# Nanobody design against a Pseudomonadota HTH domain protein

A glutamate sits partway along a helix of the target, a DNA binding HTH domain-containing protein from Pseudomonadota, with an oppositely charged arginine as its neighbour. The binder is a nanobody (VHH) with three variable loops, CDR1, CDR2 and CDR3. All structures and outcomes here come from computation, and none reflects a measured affinity.

Target sequence: MHFAERFSLGVTTPAKTVPVPDDQATLPKRLERYEASLIRETLAAHNGDVQQTLESLGIPRKTFYDKMQRHGINRSDYKSEA

Starting nanobody: QVQLVESGGGLVQAGGSLRLSCGASGTSFIPNLMGWYRQASGKQRELVASITRLGIIRYADSVKGRFTISRDNAKNTVYLQMNSLKPEDTAVYYCKALLEIYYRLHPYWGQGTQVTVSS

Predicted starting complex, target first:
Amino acid sequence: MHFAERFSLGVTTPAKTVPVPDDQATLPKRLERYEASLIRETLAAHNGDVQQTLESLGIPRKTFYDKMQRHGINRSDYKSEA
Amino acid sequence: QVQLVESGGGLVQAGGSLRLSCGASGTSFIPNLMGWYRQASGKQRELVASITRLGIIRYADSVKGRFTISRDNAKNTVYLQMNSLKPEDTAVYYCKALLEIYYRLHPYWGQGTQVTVSS
């Protein structure tokens, strides 16, 4: 947020010239971020339980772990919510 | 300053119904997960029900078939319809929301609303 105004000189909309949250990002980039967000929230919903998470997401176990690694998601961060 | 405000608690006879509501204010983001936890006196806080933006719903085994969770994303509000209430449902019910901020889900909690089920 704090950079949006500084980098907007010469454009009618500030979003293109500032490294802000990717609300203006390409479709592949937006999908990648949305995928990570869905994995994180689904893990949270199941307290880190991998089997329940991958079943809810409808993806194979290998695919799930590959996505976890790519997005830097660690299931231990979602375990043991009281 | 995200705030969660619960409402709808109270005293009800066994077999009765209550509907809890919880509104999230202080954010324009739709919470990634909203849900209800409860804590009976002398016990640990336990999940009652949760619902994600995609509508992935989880219930505690003890409430399945009796309680229904839903959400209205336009109002950032989660509801818990509690039917066929039992004395063992007596607890303080807490609203929870998870919001993703910079790659991490952050929990927010309401102050709680008392539900008392008399026999």

Numbering runs sequentially along each chain and follows no antibody scheme. Each step makes one or more substitutions in the working design, the best nanobody so far, and is compared with it. Target residues are always marked as such, and the rest belong to the nanobody. The starting design has no reliably predicted position on the target.

## CDR2 and CDR3 at the helical face

Step 1 makes the CDR2 substitution I56->S, which scores below the starting design. Serine replaces a branched hydrophobic side chain with a small polar one. Neither version can be placed with confidence, so no contacts explain the difference, and I56 stays.

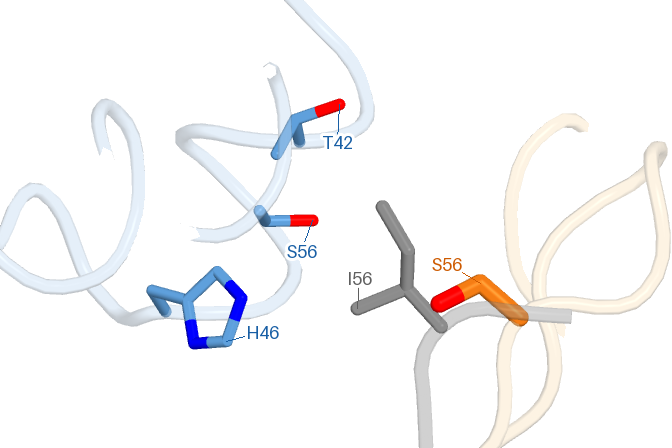
I56->S is shown with the old side chain in gray, the new one in orange, and target T42, H46 and S56 in blue. In every panel, a dashed line is a polar contact in that particular model; the text goes by what most predictions agree on, which may be fewer bonds.

Step 2 combines R53->T in CDR2 with Y103->E in CDR3 and scores far above the starting design. A defined complex now emerges. T53 rests against target E41, the helix glutamate, and hydrogen-bonds to it through both backbone and side chain. E103 lies along target R40 and makes a backbone hydrogen bond to it. A short hydroxyl side chain plausibly suits the glutamate, and an acidic one the arginine, but this step cannot divide the credit. Both substitutions enter the working design.

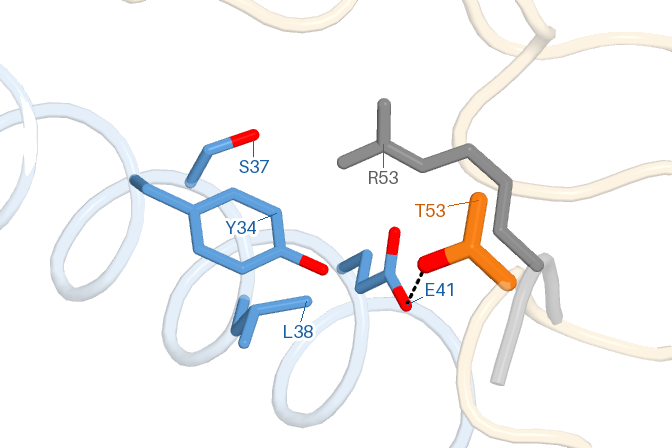
R53->T is shown with target Y34, S37, L38 and E41.

In step 3, T52->L in CDR2 scores far below the working design. T52 sits against target E41, whereas the leucine variant has no dependable placement. A larger, wholly nonpolar side chain probably fits poorly beside the carboxylate, and threonine is retained.

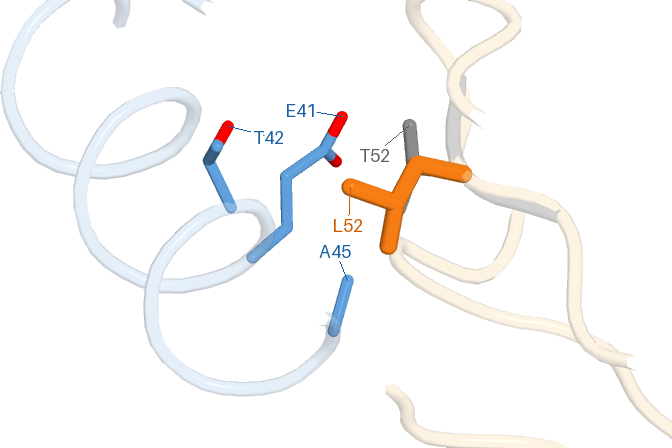
T52->L is overlaid on the earlier pose beside target E41, T42 and A45.

## CDR1 and the tip of CDR3

Step 4 introduces N32->R in CDR1, and the result scores above the working design. N32 touches target E41 and hydrogen-bonds to target S37 and E41. Arginine keeps the packing and exchanges those hydrogen bonds for a salt bridge with the glutamate. The nanobody also shifts, bringing F29 against target V18 and P21, and I101 against target P19. Charge pairing is a likely reason for the gain, though the added nonpolar contacts may share in it. R32 is carried forward.

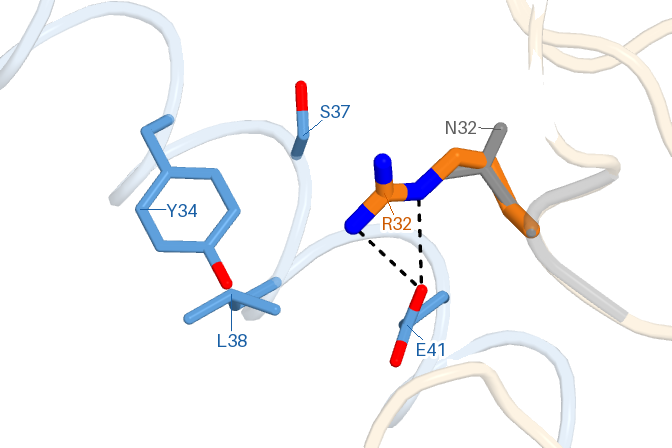
N32->R appears with target Y34, S37, L38 and E41, the old binder overlaid on the new pose.

With I101->L in CDR3, step 5 scores about level with the working design. Leucine does not maintain the contact that isoleucine makes with target P19, and a shift in the pose takes F29 off target P19 and V20. These nonpolar contacts therefore seem to contribute little. The working design keeps I101.

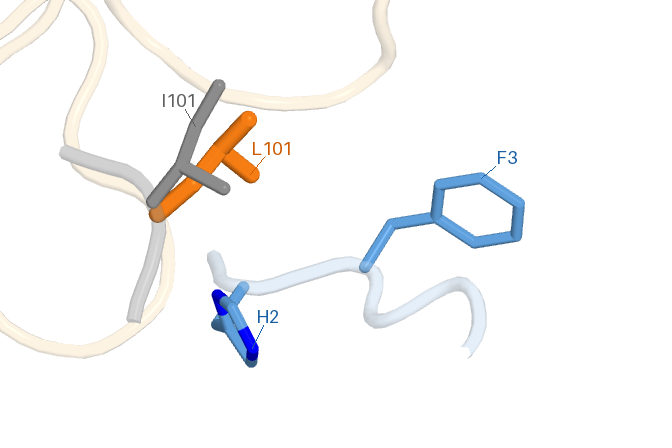
I101->L appears with target H2 and F3, the old binder overlaid on the new pose.

Step 6, R32->H, scores far below the working design. The salt bridge to target E41 disappears along with any well-defined complex. Histidine is shorter than arginine and mostly uncharged at neutral pH. Since neutral asparagine does support a defined complex, the shape of the ring may matter as well as the lost charge. R32 remains.

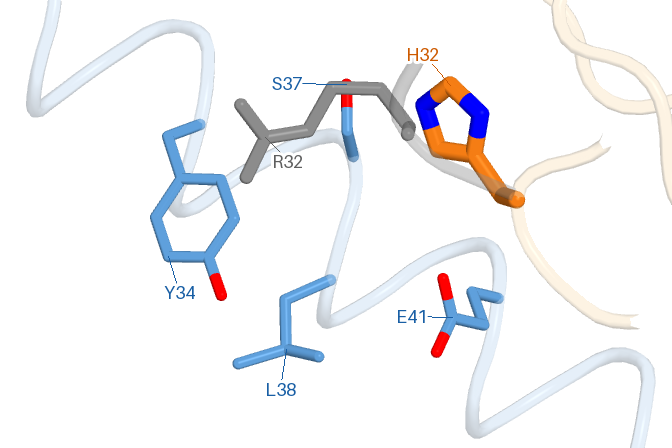
R32->H is shown among target Y34, S37, L38 and E41.

## CDR3 and its neighbouring loops

Step 7 pairs T53->L with the CDR3 substitution E100->Y and scores far below the working design. Before the change, T53 hydrogen-bonds to target E41, while E100 hydrogen-bonds to target S37 and forms a salt bridge with target R40. Afterwards the nanobody's position is uncertain. Leucine lacks the hydroxyl and tyrosine lacks the charge, so either could be responsible, and neither is kept.

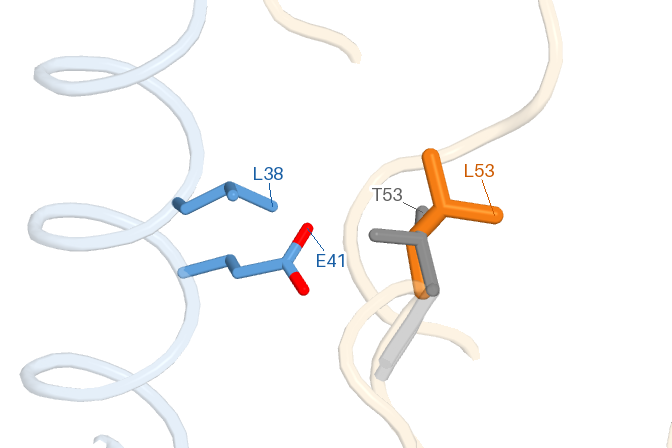
T53->L is overlaid on the earlier pose next to target L38 and E41.

Y102->L and P107->Y, both in CDR3, make up step 8, which scores far below the working design. Y102 leans on target P19, and P107 has no lasting contact with the target. The variant cannot be placed reliably and is set aside. Lost aromatic packing or a reshaped loop could each account for this.

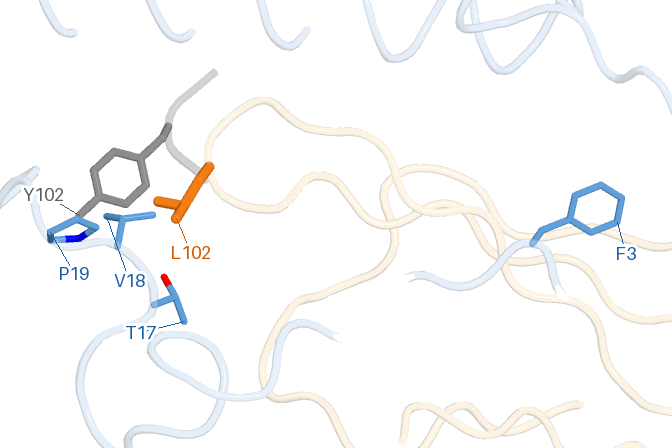
Y102->L is shown with target F3, T17, V18 and P19.

Step 9 makes E103->D and L105->F in CDR3, and together they score far below the working design. E103 and L105 both lie against target R40, with L105 also reaching target Y78. No convincing arrangement survives the change. Aspartate keeps the charge with less reach, and phenylalanine stays hydrophobic with more bulk, which suggests that size matters for at least one of these positions. Both are dropped.

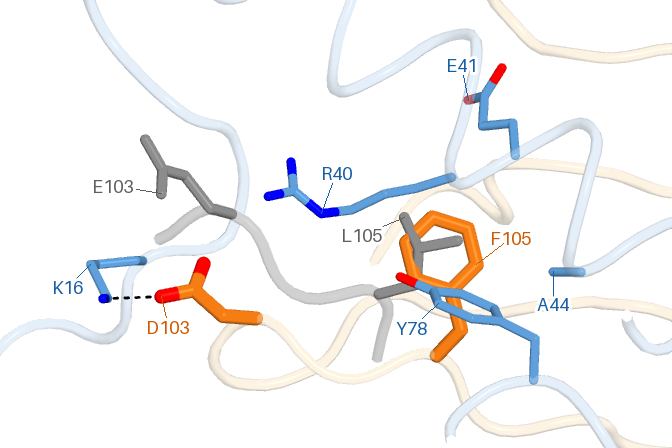
L105->F and E103->D are shown with target K16, R40, E41, A44 and Y78.

In step 10, the reversions R32->N and E103->Y score far below the working design. The R32 salt bridge to target E41 and the E103 contacts with target R40 give way to an unresolved complex, so R32 and E103 stay. This variant differs from the step 2 design only at position 103. Thus T53 alone does not produce a defined pose, and the glutamate contributes something that tyrosine does not.

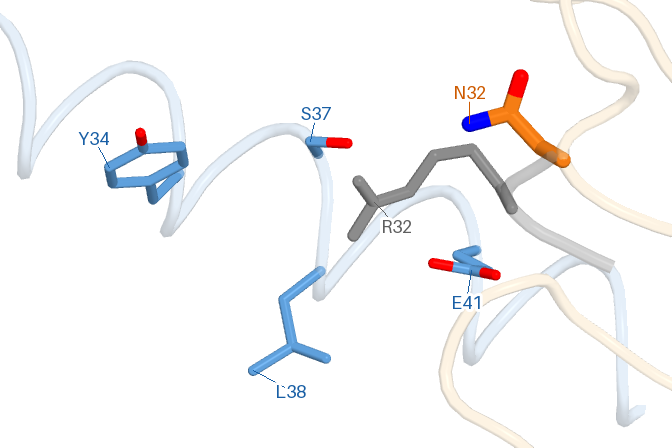
R32->N is shown beside target Y34, S37, L38 and E41.

## The flanks and centre of the site

Step 11 brings L54->F into CDR2 and scores below the working design. Like leucine, phenylalanine touches target L38 and makes a backbone hydrogen bond to target E41, and it additionally reaches target L57. The nanobody shifts, however, and F29 leaves target V18, P19 and V20. A similar loss costs little in step 5, so the cause may instead be a poorer overall fit around the larger ring. L54 is retained.

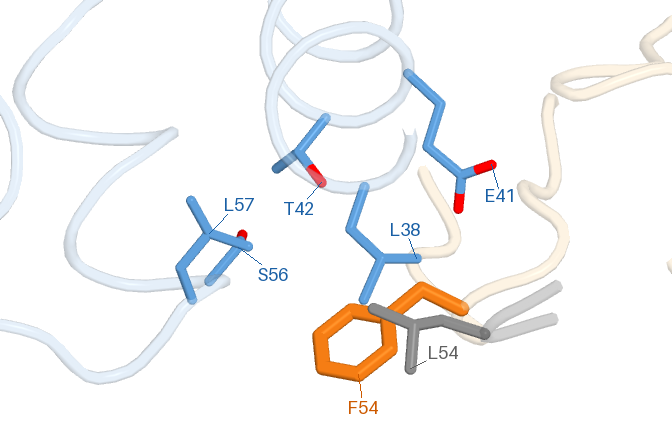
L54->F is shown with target L38, E41, T42, S56 and L57.

P107->I, alone in step 12, scores far below the working design. Proline makes no persistent target contact here, yet the isoleucine variant has no clear placement, so direct contacts do not explain the result. Proline restricts the backbone and may help hold CDR3 in shape, which would also fit step 8. It stays in the working design.

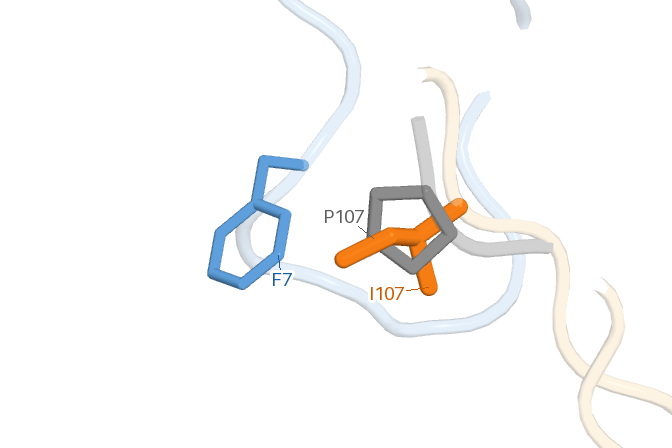
P107->I is overlaid on the earlier pose with target F7.

Step 13 joins R32->F to the CDR2 substitution R58->S, and the pair scores far below the working design. The nanobody adopts a different pose, in which F32 lies against target R40, E41, A44 and Y78 but cannot form a salt bridge. S58 preserves the hydrogen bond that R58 makes to the backbone of target A45, and also packs against that residue. Broader packing may be a poor exchange for charge pairing, although the effect of S58 is not separated. Both arginines remain.

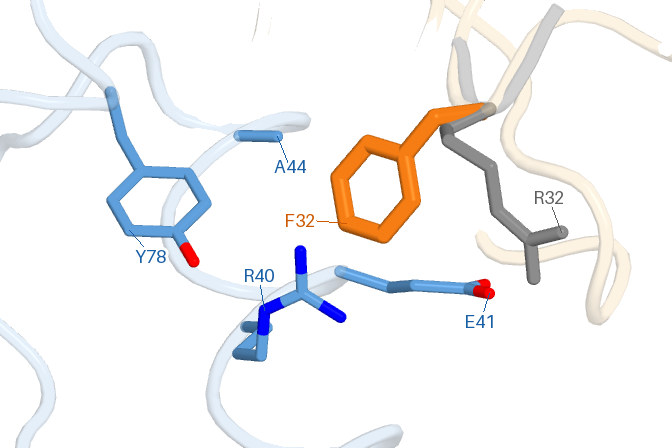
R32->F appears with target R40, E41, A44 and Y78, the old binder overlaid on the new pose.

In step 14, T53->P scores far below the working design. Proline has neither the backbone NH nor the hydroxyl with which threonine can donate hydrogen bonds to target E41. That loss, perhaps with a distortion of CDR2, likely explains why the variant has no settled position. T53 is kept.

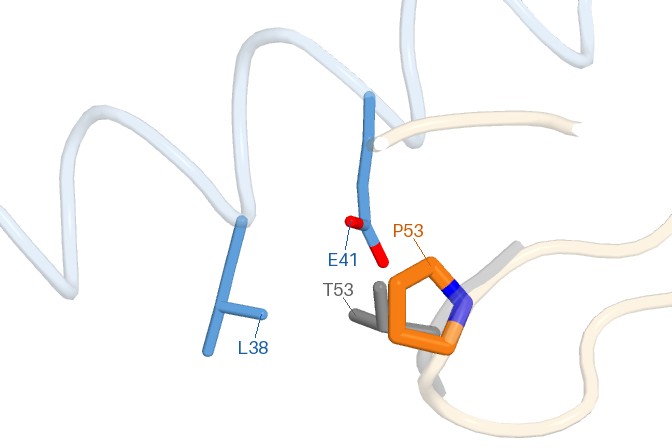
T53->P is overlaid on the earlier pose beside target L38 and E41.

## CDR1 and CDR2 along the helices

Step 15 combines L33->W in CDR1 with E103->D and scores far below the working design. L33 fits against target A44 and A45, and E103 against target R40, while the variant yields no trustworthy complex. Tryptophan may be too large for such a close approach to the helix. However, D103 is also present in step 9 and could explain both results. Neither substitution is adopted.

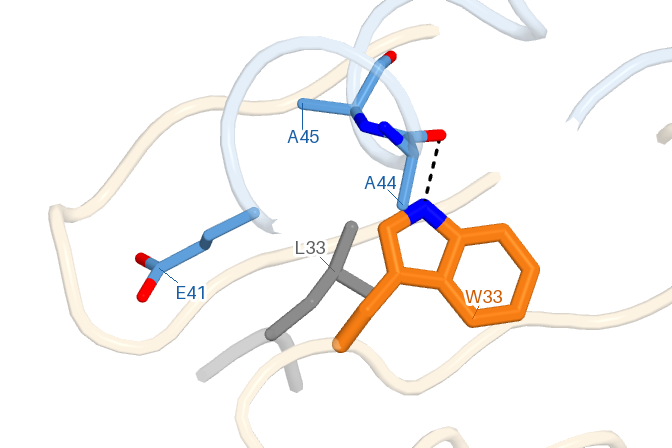
L33->W is shown with target E41, A44 and A45.

L33->R and L54->F together, in step 16, score far below the working design. The leucines cover a nonpolar stretch formed by target L38, A44 and A45, and without them the placement becomes doubtful. F54 alone still gives a defined complex in step 11, so the further loss points to R33, at least in this combination. A long charged side chain probably suits the alanines poorly. Both leucines stay.

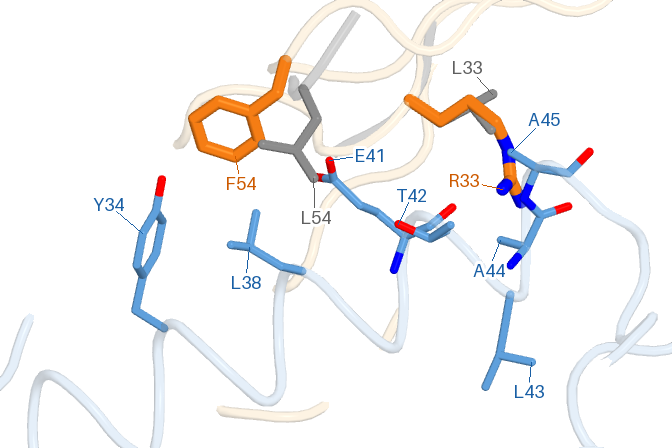
L54->F and L33->R are overlaid on the earlier pose, with target residues including L38, E41, A44 and A45.

Step 17, T52->H, scores far below the working design. In the current pose T52 both touches target E41 and hydrogen-bonds to it, whereas the histidine variant cannot be positioned with confidence. Histidine is polar but fares like leucine in step 3, suggesting that space is tight here. Threonine remains.

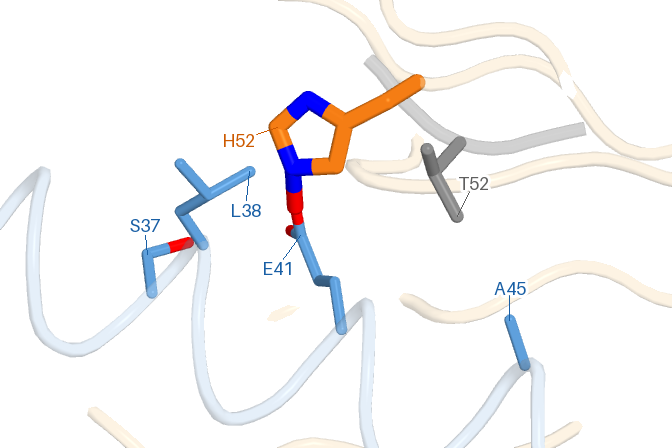
T52->H is shown among target S37, L38, E41 and A45.

Step 18 makes F29->D in CDR1 and I56->V in CDR2, and it scores above the working design. F29 lies along target V18 through P21, while D29 has no consistent partner. V56 keeps the contact of isoleucine with target S56 but gives up target T42. The pose shifts, and I101 leaves target P19. These lost contacts do not explain a gain, and neither substitution is tested alone. Releasing the peripheral segment might let the loops settle better on the helix. Both are carried forward.

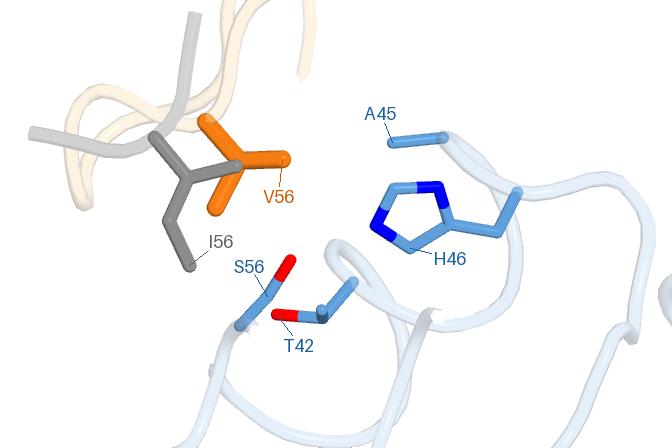
I56->V is shown with target T42, A45, H46 and S56.

## The whole interface

The best design overall comes from step 18 and carries F29->D, N32->R, R53->T, I56->V and Y103->E. It scores far above the starting design, and its predicted interface is of moderate confidence.

Final nanobody: QVQLVESGGGLVQAGGSLRLSCGASGTSDIPRLMGWYRQASGKQRELVASITTLGVIRYADSVKGRFTISRDNAKNTVYLQMNSLKPEDTAVYYCKALLEIYERLHPYWGQGTQVTVSS

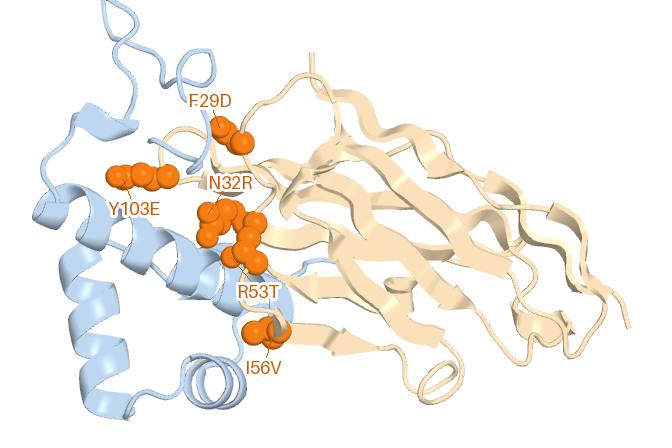
The final complex has the target in pale blue and the nanobody in pale orange, with side chains that differ from the start as orange spheres.

The predictions favor a binder that surrounds target E41 with a positive charge and small hydrogen-bond donors. R32 supplies the salt bridge, while T52, T53 and the backbone of L54 supply hydrogen bonds. Target R40 is matched by glutamates at 100 and 103, both of which form salt bridges with it in the final model, and E100 also bonds to target S37.

Around this polar centre, the predictions favor modest aliphatic side chains: L33 on target A45, L54 on target L38, V56 on target S56, and L105 on target R40 and Y78. R58 adds a hydrogen bond to the backbone of target A45, and P107 appears to matter indirectly. Packing by F29 and I101 on target V18 through P21 seems dispensable.

The changes to avoid are larger residues at 52, histidine at 32, proline at 53, phenylalanine at 54, tyrosine at 103 and isoleucine at 107. Bulky or charged replacements at 33, aromatics at 100 or 105, and aspartate at 103 are also suspect, though the evidence against them comes only from paired substitutions.